# A nanobody against a phage minor tail protein

The target is a minor tail protein from an unclassified Rogerhendrixvirus, possibly just one domain of it.

Target sequence: MNGAAPAAYQKLPVVVHAVQWQGDNLEVVQQFVGIMTNMDGDASTVRFEPPGAVDDEGEVIWDDGLAHLWVEANLAWLPIELGEWILKDRLGFYPCKDEMFQTTYREADL

Starting nanobody: QVQLQESGGGLVQAGGSLRLSCAASGRTFSIKIMGWFRQAPGTEREFVAAIKTRRGTTYYADSVKGRFTISIDKAKNTVYLQMNSLKPEDTAVYYCAASTYPRYDGPYEYWGQGTQVTVSS

In silico complex, binder last:
């Protein structure tokens, strides 16, 4: 049996789903990202909070004027600017700047 | 970055008490909620209690209400869980958690390594 030699490989294409944060499409974005399950297994909070979101005592959660997305891979809430995209692949949800999205992705031929 | 260190776990007989501590260090000024979770072998991690760092509003799982009390020492950035009337069912690894997102039922950004609590009959 011949030993393996270096060869060229091409990565398989990956299809993701995405929605752009447009400021006025909160319900669409929240439906896309779904509701996170809390540690007791109960449905609890959404993965995306709009600008000016308040907690259960009426206090503003973030005062930076931005929406925020929970990114599980980072274990963090990340700020999302107007025009940013929220992408979904098999590993979860993550943000992408509009310039990067336009140069990296195209509509899939499914 | 925030670091959390639990202490105070151990072995105790049913009906006994323990007090857990969780000291927070690092960039703690942005932390709006701290809490306790627990996980027994073969089960999912479950919520125990949480406290908001500014106003001290507290939240408890139904299974621990009336027996456990969460409190905070803001000067030390330390949260305590006083566990009374302990039952064998309370046996678990207890994890401290903290977040900049102030909902007790939301995701937590920072986690301790855990401290074992064992309640013998």
């Amino acid at each position: 049996m011949n030993g393996a030699a270096p060869a060229a490989y091409q990565k398989l294409p990956v299809v993701v789903h995405a929605v752009q944060w447009q400021g006025d499409n909160l319900e669409v974005v929240q439906q896309f990202v779904g509701i996170m399950t809390n540690m007791d297994g109960d449905a609890s909070t959404v993965r995306f909070e709009p600008p000016g979101a308040v907690d259960d005592e009426g206090e503003v959660i973030w005062d930076d004027g931005l929406a925020h997305l929970w990114v599980e891979a980072n274990l963090a809430w990340l700020p999302i600017e107007l025009g940013e995209w929220i992408l979904k692949d098999r590993l979860g949800f993550y943000p992408c700047k509009d310039e990067m999205f336009q140069t990296t992705y195209r509509e899939a031929d499914l | 970055q925030v670091q959390l260190q639990e202490s105070g776990g151990g072995l105790v007989q049913a009906g006994g008490s323990l007090r857990l501590s969780c000291a927070a260090s690092g960039r703690t000024f942005s932390i709006k909620i701290m809490g306790w979770f627990r996980q027994a072998p073969g089960t999912e991690r479950e919520f125990v209690a949480a406290i908001k760092t500014r106003r001290g509003t507290t939240y408890y799982a139904d299974s621990v209400k009336g027996r456990f009390t969460i409190s905070i020492d803001k000067a030390k950035n330390t949260v305590y869980l006083q566990m009374n009337s302990l039952k064998p069912e309370d046996t678990a690894v207890y994890y401290c958690a903290a977040s900049t997102y102030p909902r007790y039922d939301g995701p937590y950004e920072y986690w301790g390594q855990g401290t074992q609590v064992t309640v013998s009959s």

All structures and binding effects here are computed, not measured, and could be mistaken. Numbering runs sequentially along each chain and follows no antibody scheme.

The nanobody's CDR2 faces an acidic target loop. Its K52 forms salt bridges with the target's D55, D56 and E57, its R54 and R55 pair with E59, and its T57 and Y59 add hydrogen bonds. In CDR3, Y101, P102, P107 and E109 cover a largely nonpolar surface that includes the target's M36, I61, W62, W70 and W77. K32 of CDR1 hydrogen-bonds to the backbone of the target's I61. This design is the first lead.

## E109->Q

The binder's E109 rests against the target's W70 and W77. The predicted effect of E109->Q on binding is unfavorable. Glutamine keeps only the W70 contact. The side chains are similar in size, so the charge may help position this one. The lead stands.

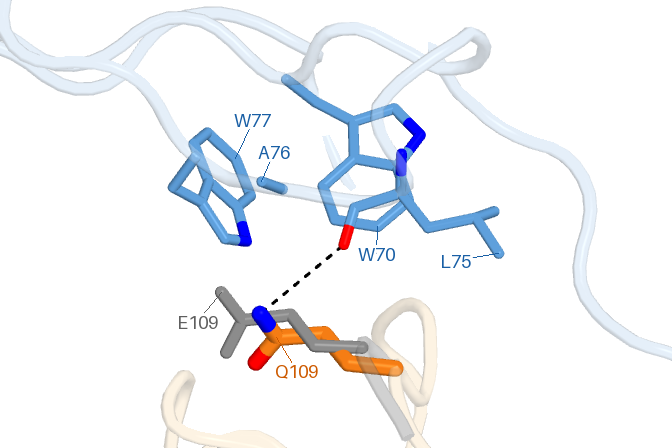
E109->Q beside the target's W70 and W77, with the old side chain gray, the new one orange and target residues blue. Throughout, dashed lines are the polar contacts of just the one model drawn; the text counts only contacts that most of the models share.

## R55->L and Y59->N

The binder's R55 pairs with the target's E59, and its Y59 hydrogen-bonds to the target's D56. With both replacements, binding would be expected to suffer. L55 leans on the target's E57, N59 finds no lasting partner, and the binder's K52 loses its bridges to D55 and E57. Weaker charge pairing is a plausible cause, and neither replacement is kept.

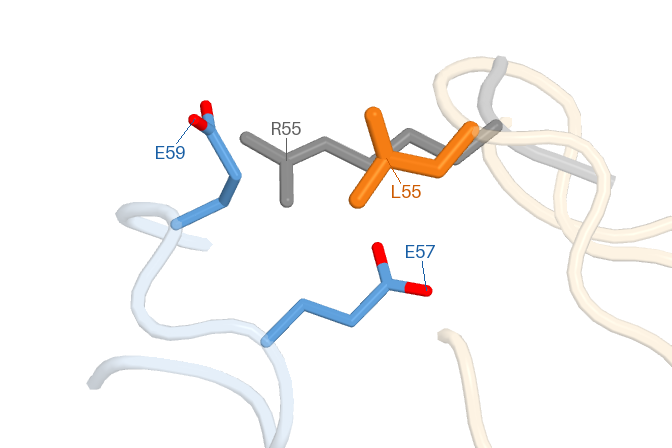
R55->L with the target's E57 and E59.

## R54->E and P107->I

The binder's R54 bridges to the target's E59, while P107 lies against the target's M36, W70 and W77. Predicted binding after the pair is reduced. E54 makes no stable contact, and I107 loses W77. Charge repulsion, a poorer fit or both could be responsible. The lead is unchanged.

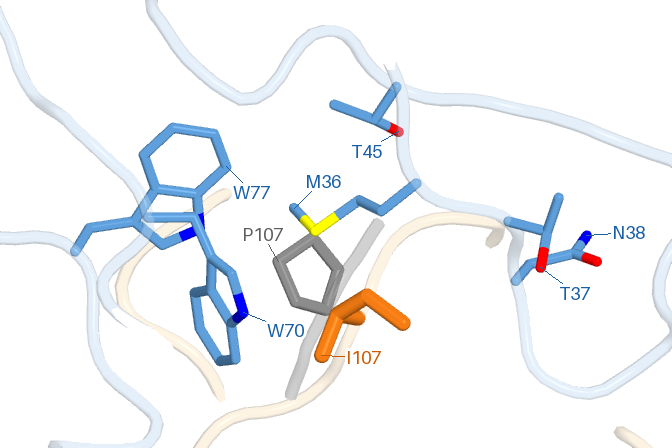
P107->I with the target's M36, W70 and W77.

## P102->E and E109->L

The binder's P102 sits against the target's D55 and I61, and E109 against W70 and W77. This design is expected to bind far worse. No reliable binding arrangement emerges. A carboxylate beside the target's D55 could be costly, but the two effects cannot be separated, and both replacements are dropped.

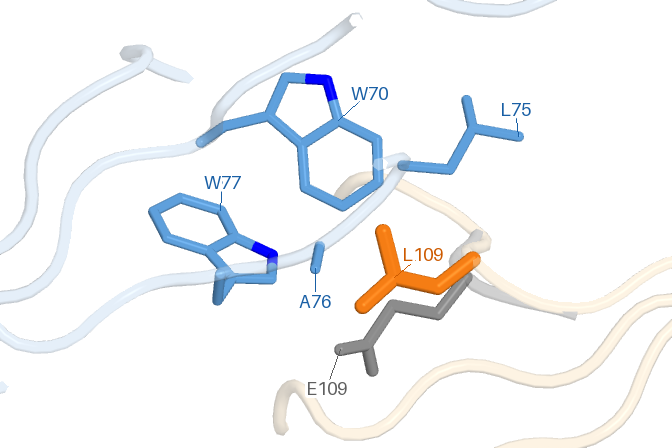
E109->L laid onto the earlier pose, near the target's W70 and W77.

## K52->V

The binder's K52 bridges to the target's D55, D56 and E57. In the model, K52->V makes the binder less sticky. Valine has no persistent contact, and a new bridge from the binder's R55 to E57 apparently cannot compensate. The acidic cluster seems to need a positive charge here, so lysine stays.

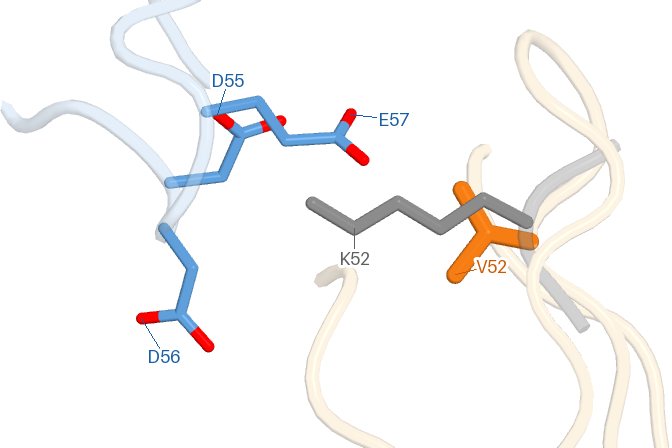
K52->V facing the target's D55, D56 and E57.

## K52->R

The same lysine, paired with the same acidic cluster, now becomes arginine. This is predicted to improve binding. R52 keeps the salt bridges and also lies against the target's E57. The binder's T100 gains a hydrogen bond to the target's W62, although Y59 loses its bond and P107 leaves W77. The broad guanidinium group may span neighboring carboxylates better than lysine's amine. This design becomes the current lead.

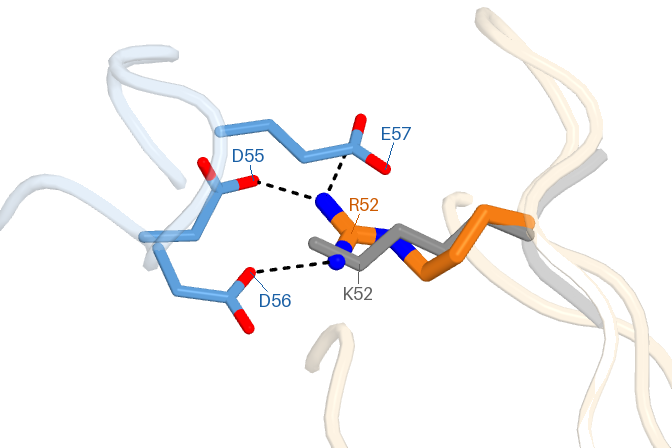
K52->R facing the target's D55, D56 and E57.

## Y101->M and D105->S

The binder's Y101 touches the target's T45, E49, I61, W62 and W77, and hydrogen-bonds to E49. In the current lead, D105 bonds to the target's N38 and, backbone to backbone, to M39. The computed verdict on the pair is unfavorable. The binder docks differently: M101 gives up T45, I61 and the hydrogen bond, while S105 only grazes the target's D56. Either loss could unseat CDR3, and neither replacement is kept.

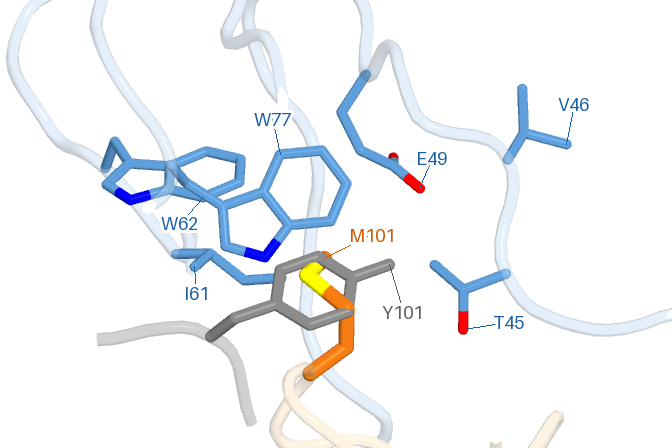
Y101->M among the target's T45, E49, I61, W62 and W77.

## Y101->R

This design changes only the tyrosine lodged among the target's T45, E49, I61, W62 and W77. Binding would be severely compromised, according to the prediction. No dependable complex emerges. Arginine could in principle pair with E49, but a flexible, charged chain seems a poor substitute for a ring in these mostly nonpolar surroundings. Tyrosine stays.

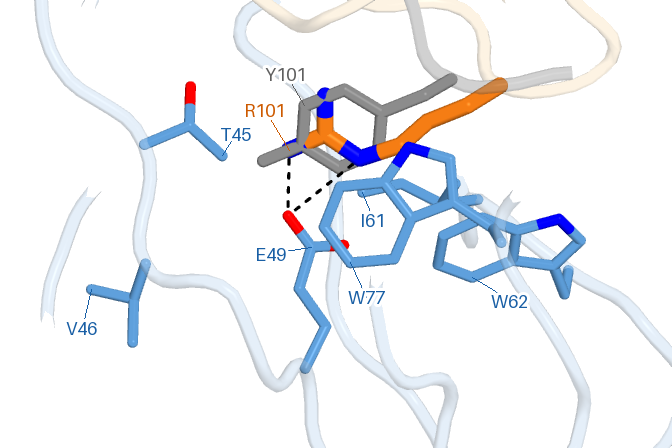
Y101->R among the target's T45, E49, I61, W62 and W77.

## T57->R and R103->F

The binder's T57 hydrogen-bonds to the target's E57, and R103 only brushes the target's A43, S44 and T45. Predicted binding after both replacements is improved. R57 forms a salt bridge with the target's D56, F103 lies against D55 and D56, and P107 regains W77. Added charge pairing and added surface contact may both contribute. The pair is carried into the new lead.

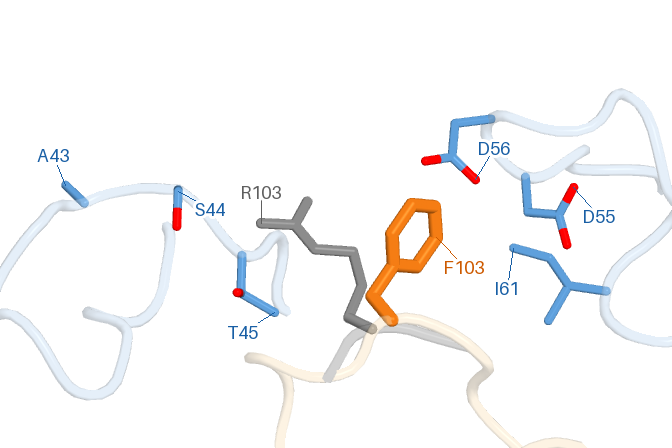
R103->F with the target's A43, S44, T45, D55 and D56.

## D105->Y

The binder's D105 touches and hydrogen-bonds to the target's N38. With D105->Y, the binder is expected to bind better. Tyrosine gives up the hydrogen bond but spreads across the target's N38, A43 and S44, while framework F47 loses contact with the target's M39. The ring's wider coverage probably outweighs these losses. This design becomes the current lead.

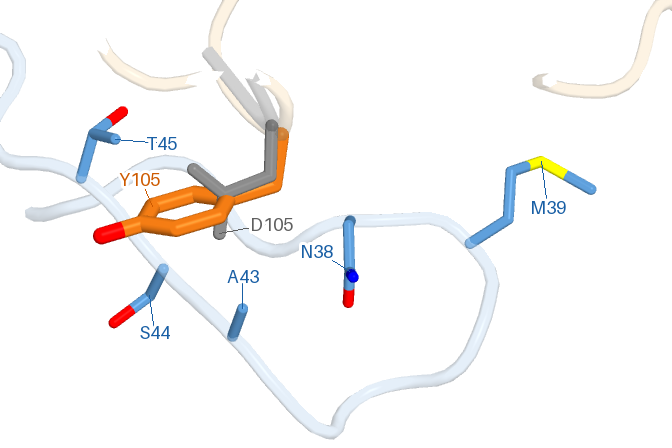
D105->Y with the target's N38, A43 and S44.

## Y108->M

The binder's Y108 makes only glancing contact with the target's W70. In the model, Y108->M leaves the binder far less sticky. No trustworthy complex results, which so marginal a contact does not explain. The tyrosine may support the shape of CDR3 from within, and it is retained.

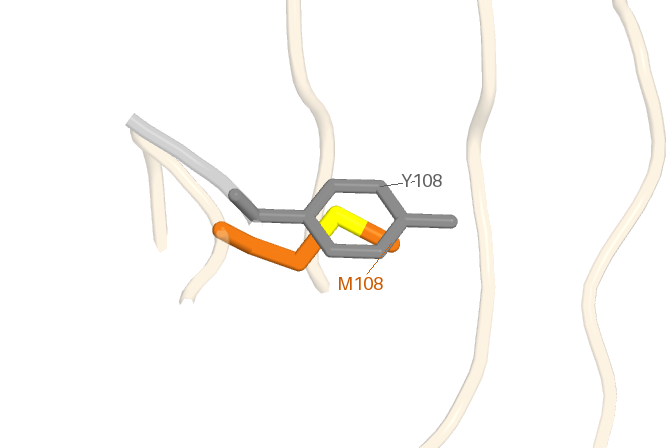
Y108->M, with no target residue close enough to be drawn.

## G106->Q

The binder's G106 is just within reach of the target's T45. G106->Q is predicted to impair binding severely. Glutamine gains a hydrogen bond to the target's W77, but the binder's Y101 loses T45 and P107 loses W77. A side chain here may crowd its neighbors or hinder a turn that glycine permits. The lead stands.

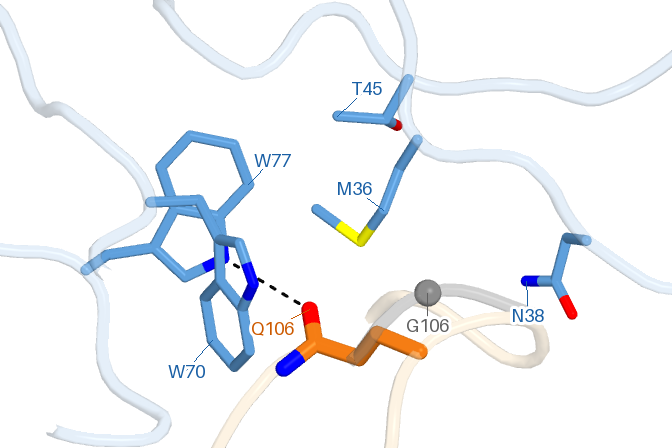
G106->Q near the target's T45 and W77.

## P102->N

The binder's P102 rests on the target's D55 and I61. The predicted effect of P102->N is strongly unfavorable. The binder has no well-defined placement. Proline offers a nonpolar surface and restrains the backbone beside Y101, and asparagine probably does neither job. Proline stays.

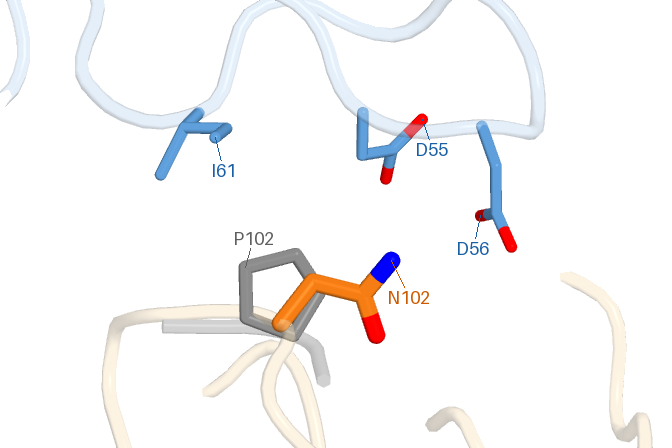
P102->N laid onto the earlier pose, near the target's D55 and I61.

## Y101->F and P102->Y

The binder's Y101 sits among the target's nonpolar residues with a hydrogen bond to E49, while P102 touches D55 and I61. With both replaced, binding would be expected to be much weaker. No credible arrangement is found. Since replacing P102 alone can do this, the result does not show whether the Y101 hydroxyl is essential. Both replacements are dropped.

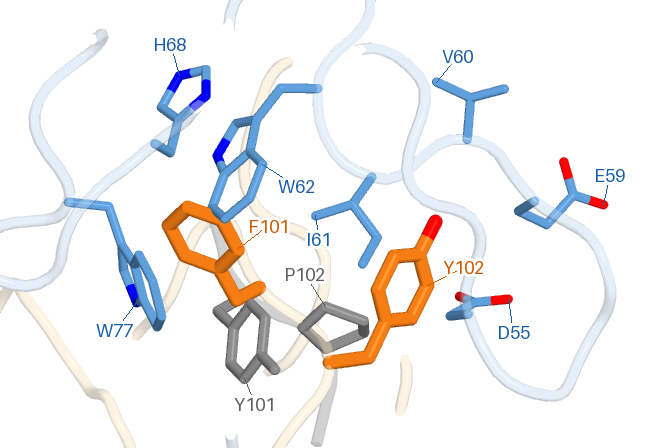
Y101->F and P102->Y laid onto the earlier pose, near the target's D55, I61, W62 and W77.

## F103->L and Y108->L

The binder's F103 lies against the target's D55 and D56, and Y108 skims W70. Predicted binding after the pair is reduced. L103 leaves the acidic loop and only grazes the target's T45, L108 still skims W70, and P107 loses W77. Either missing ring could matter, for contact or for loop shape. The lead is unchanged.

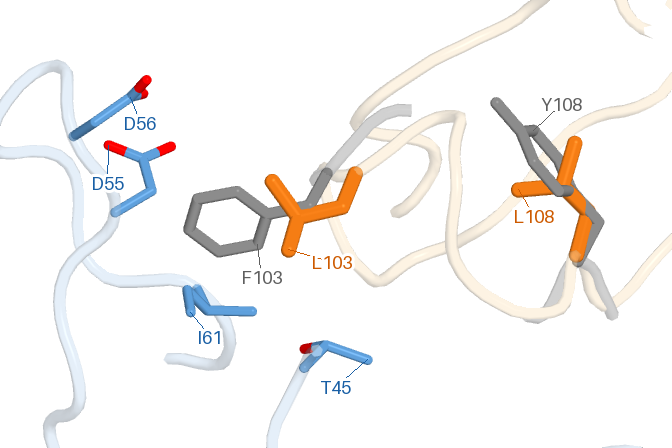
F103->L and Y108->L with the target's T45, D55 and D56.

## R52->L

The binder's R52 bridges to the target's D55, D56 and E57. With R52->L, the binder is expected to bind far worse. Leucine merely touches E57, and the binder shifts, losing the salt bridge from its R57 and the hydrogen bonds from its K32 and T100. R52 appears to help hold the wider interface in register, and it stays.

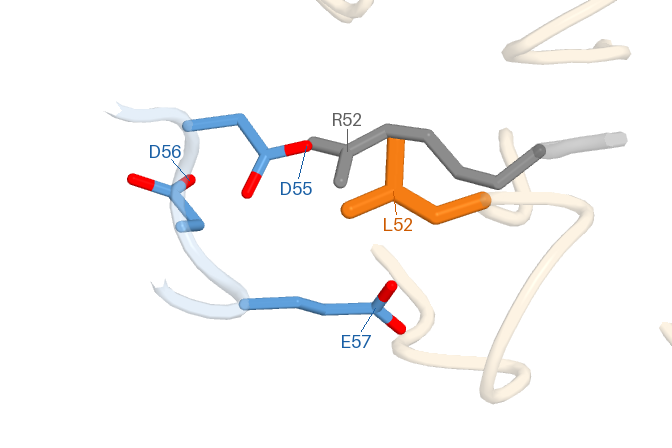
R52->L facing the target's D55, D56 and E57.

## E109->Q in the current lead

The binder's E109 now touches the target's W70, A76 and W77 and hydrogen-bonds to the W77 backbone. In the model, E109->Q makes the binder much less sticky. Glutamine again keeps only W70, and the binder's T100 loses its bond to the target's W62. The penalty may be larger this time because glutamate has more contacts to lose. It is retained.

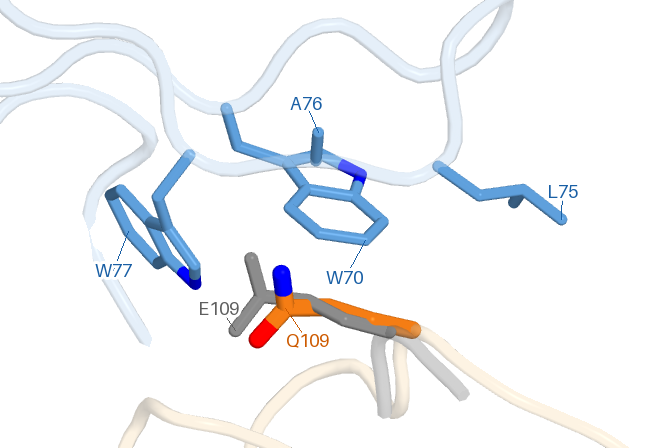
E109->Q beside the target's W70, A76 and W77.

## Y101->G and P107->I

The binder's Y101 and P107 both touch the target's W77, with the tyrosine also covering I61 and W62 and the proline M36 and W70. Replacing both is predicted to impair binding severely. No convincing complex forms. Glycine would leave a gap where the ring sits, though isoleucine may add to the damage. Neither is kept.

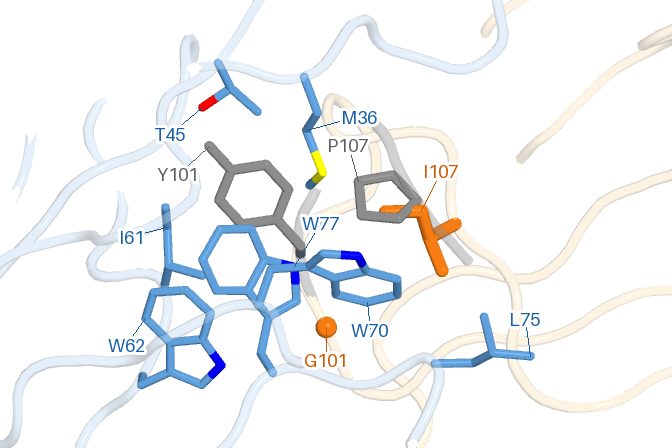
Y101->G and P107->I with the target's M36, I61, W62, W70 and W77.

## R52->Q

The binder's R52, paired with the target's D55, D56 and E57, here becomes a neutral amide. The computed effect is strongly unfavorable. Glutamine scarcely reaches D56, although the binder's R55 picks up a bridge to E57. Taken with valine and leucine, this suggests that the site needs positive charge and that polarity alone is insufficient. The lead stands.

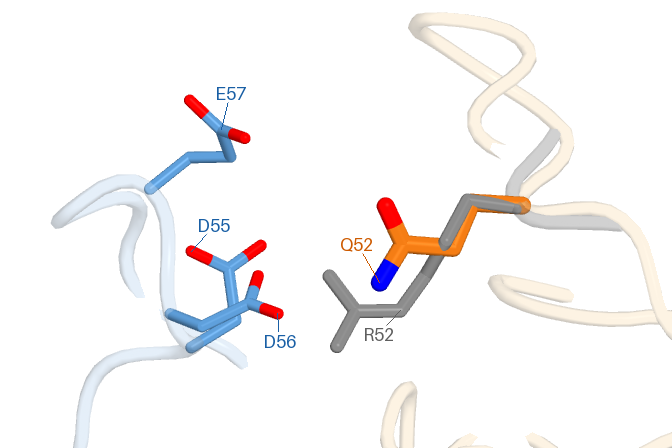
R52->Q facing the target's D55, D56 and E57.

## The best design

The best design carries K52->R, T57->R, R103->F and D105->Y. It is predicted to bind far better than the starting nanobody, and its interface is modelled with confidence.

Final sequence: QVQLQESGGGLVQAGGSLRLSCAASGRTFSIKIMGWFRQAPGTEREFVAAIRTRRGRTYYADSVKGRFTISIDKAKNTVYLQMNSLKPEDTAVYYCAASTYPFYYGPYEYWGQGTQVTVSS

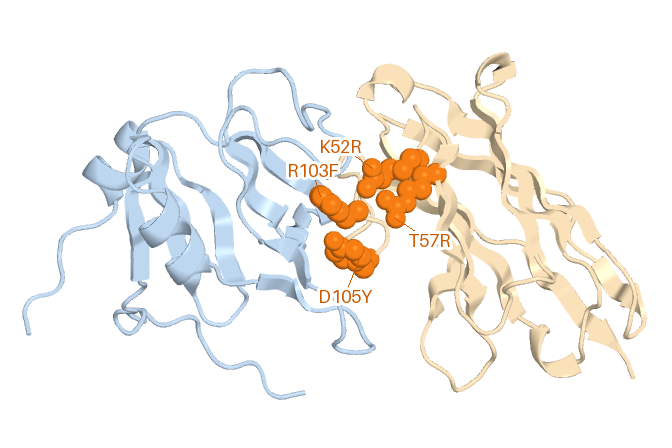
The whole final complex, with the target pale blue, the binder pale orange and the side chains that differ from the start as orange spheres.

## What this target wants

Against the target's acidic loop, D55 to E59, the predictions favor a positively charged CDR2. The clearest case is binder position 52, where arginine surpasses lysine and every neutral replacement tried does worse. The binder's R54, R55 and R57 fit this pattern, though each is changed only alongside another residue.

Against the target's tryptophan-rich surface, the predictions favor keeping the binder's Y101, with P102 beside it and P107 on M36, W70 and W77. The evidence for P107 comes only from paired replacements. Binder position 109 prefers glutamate to its amide. Aromatic rings suit the flanks: Y105 over the target's N38, A43 and S44 and, less certainly, F103 over D55 and D56.

The changes to avoid, on these predictions, are removing the charge at binder position 52 or 109 and disturbing Y101 or P102. The binder's G106 and Y108 are also best left alone, since they hardly touch the target yet may shape the loop that does.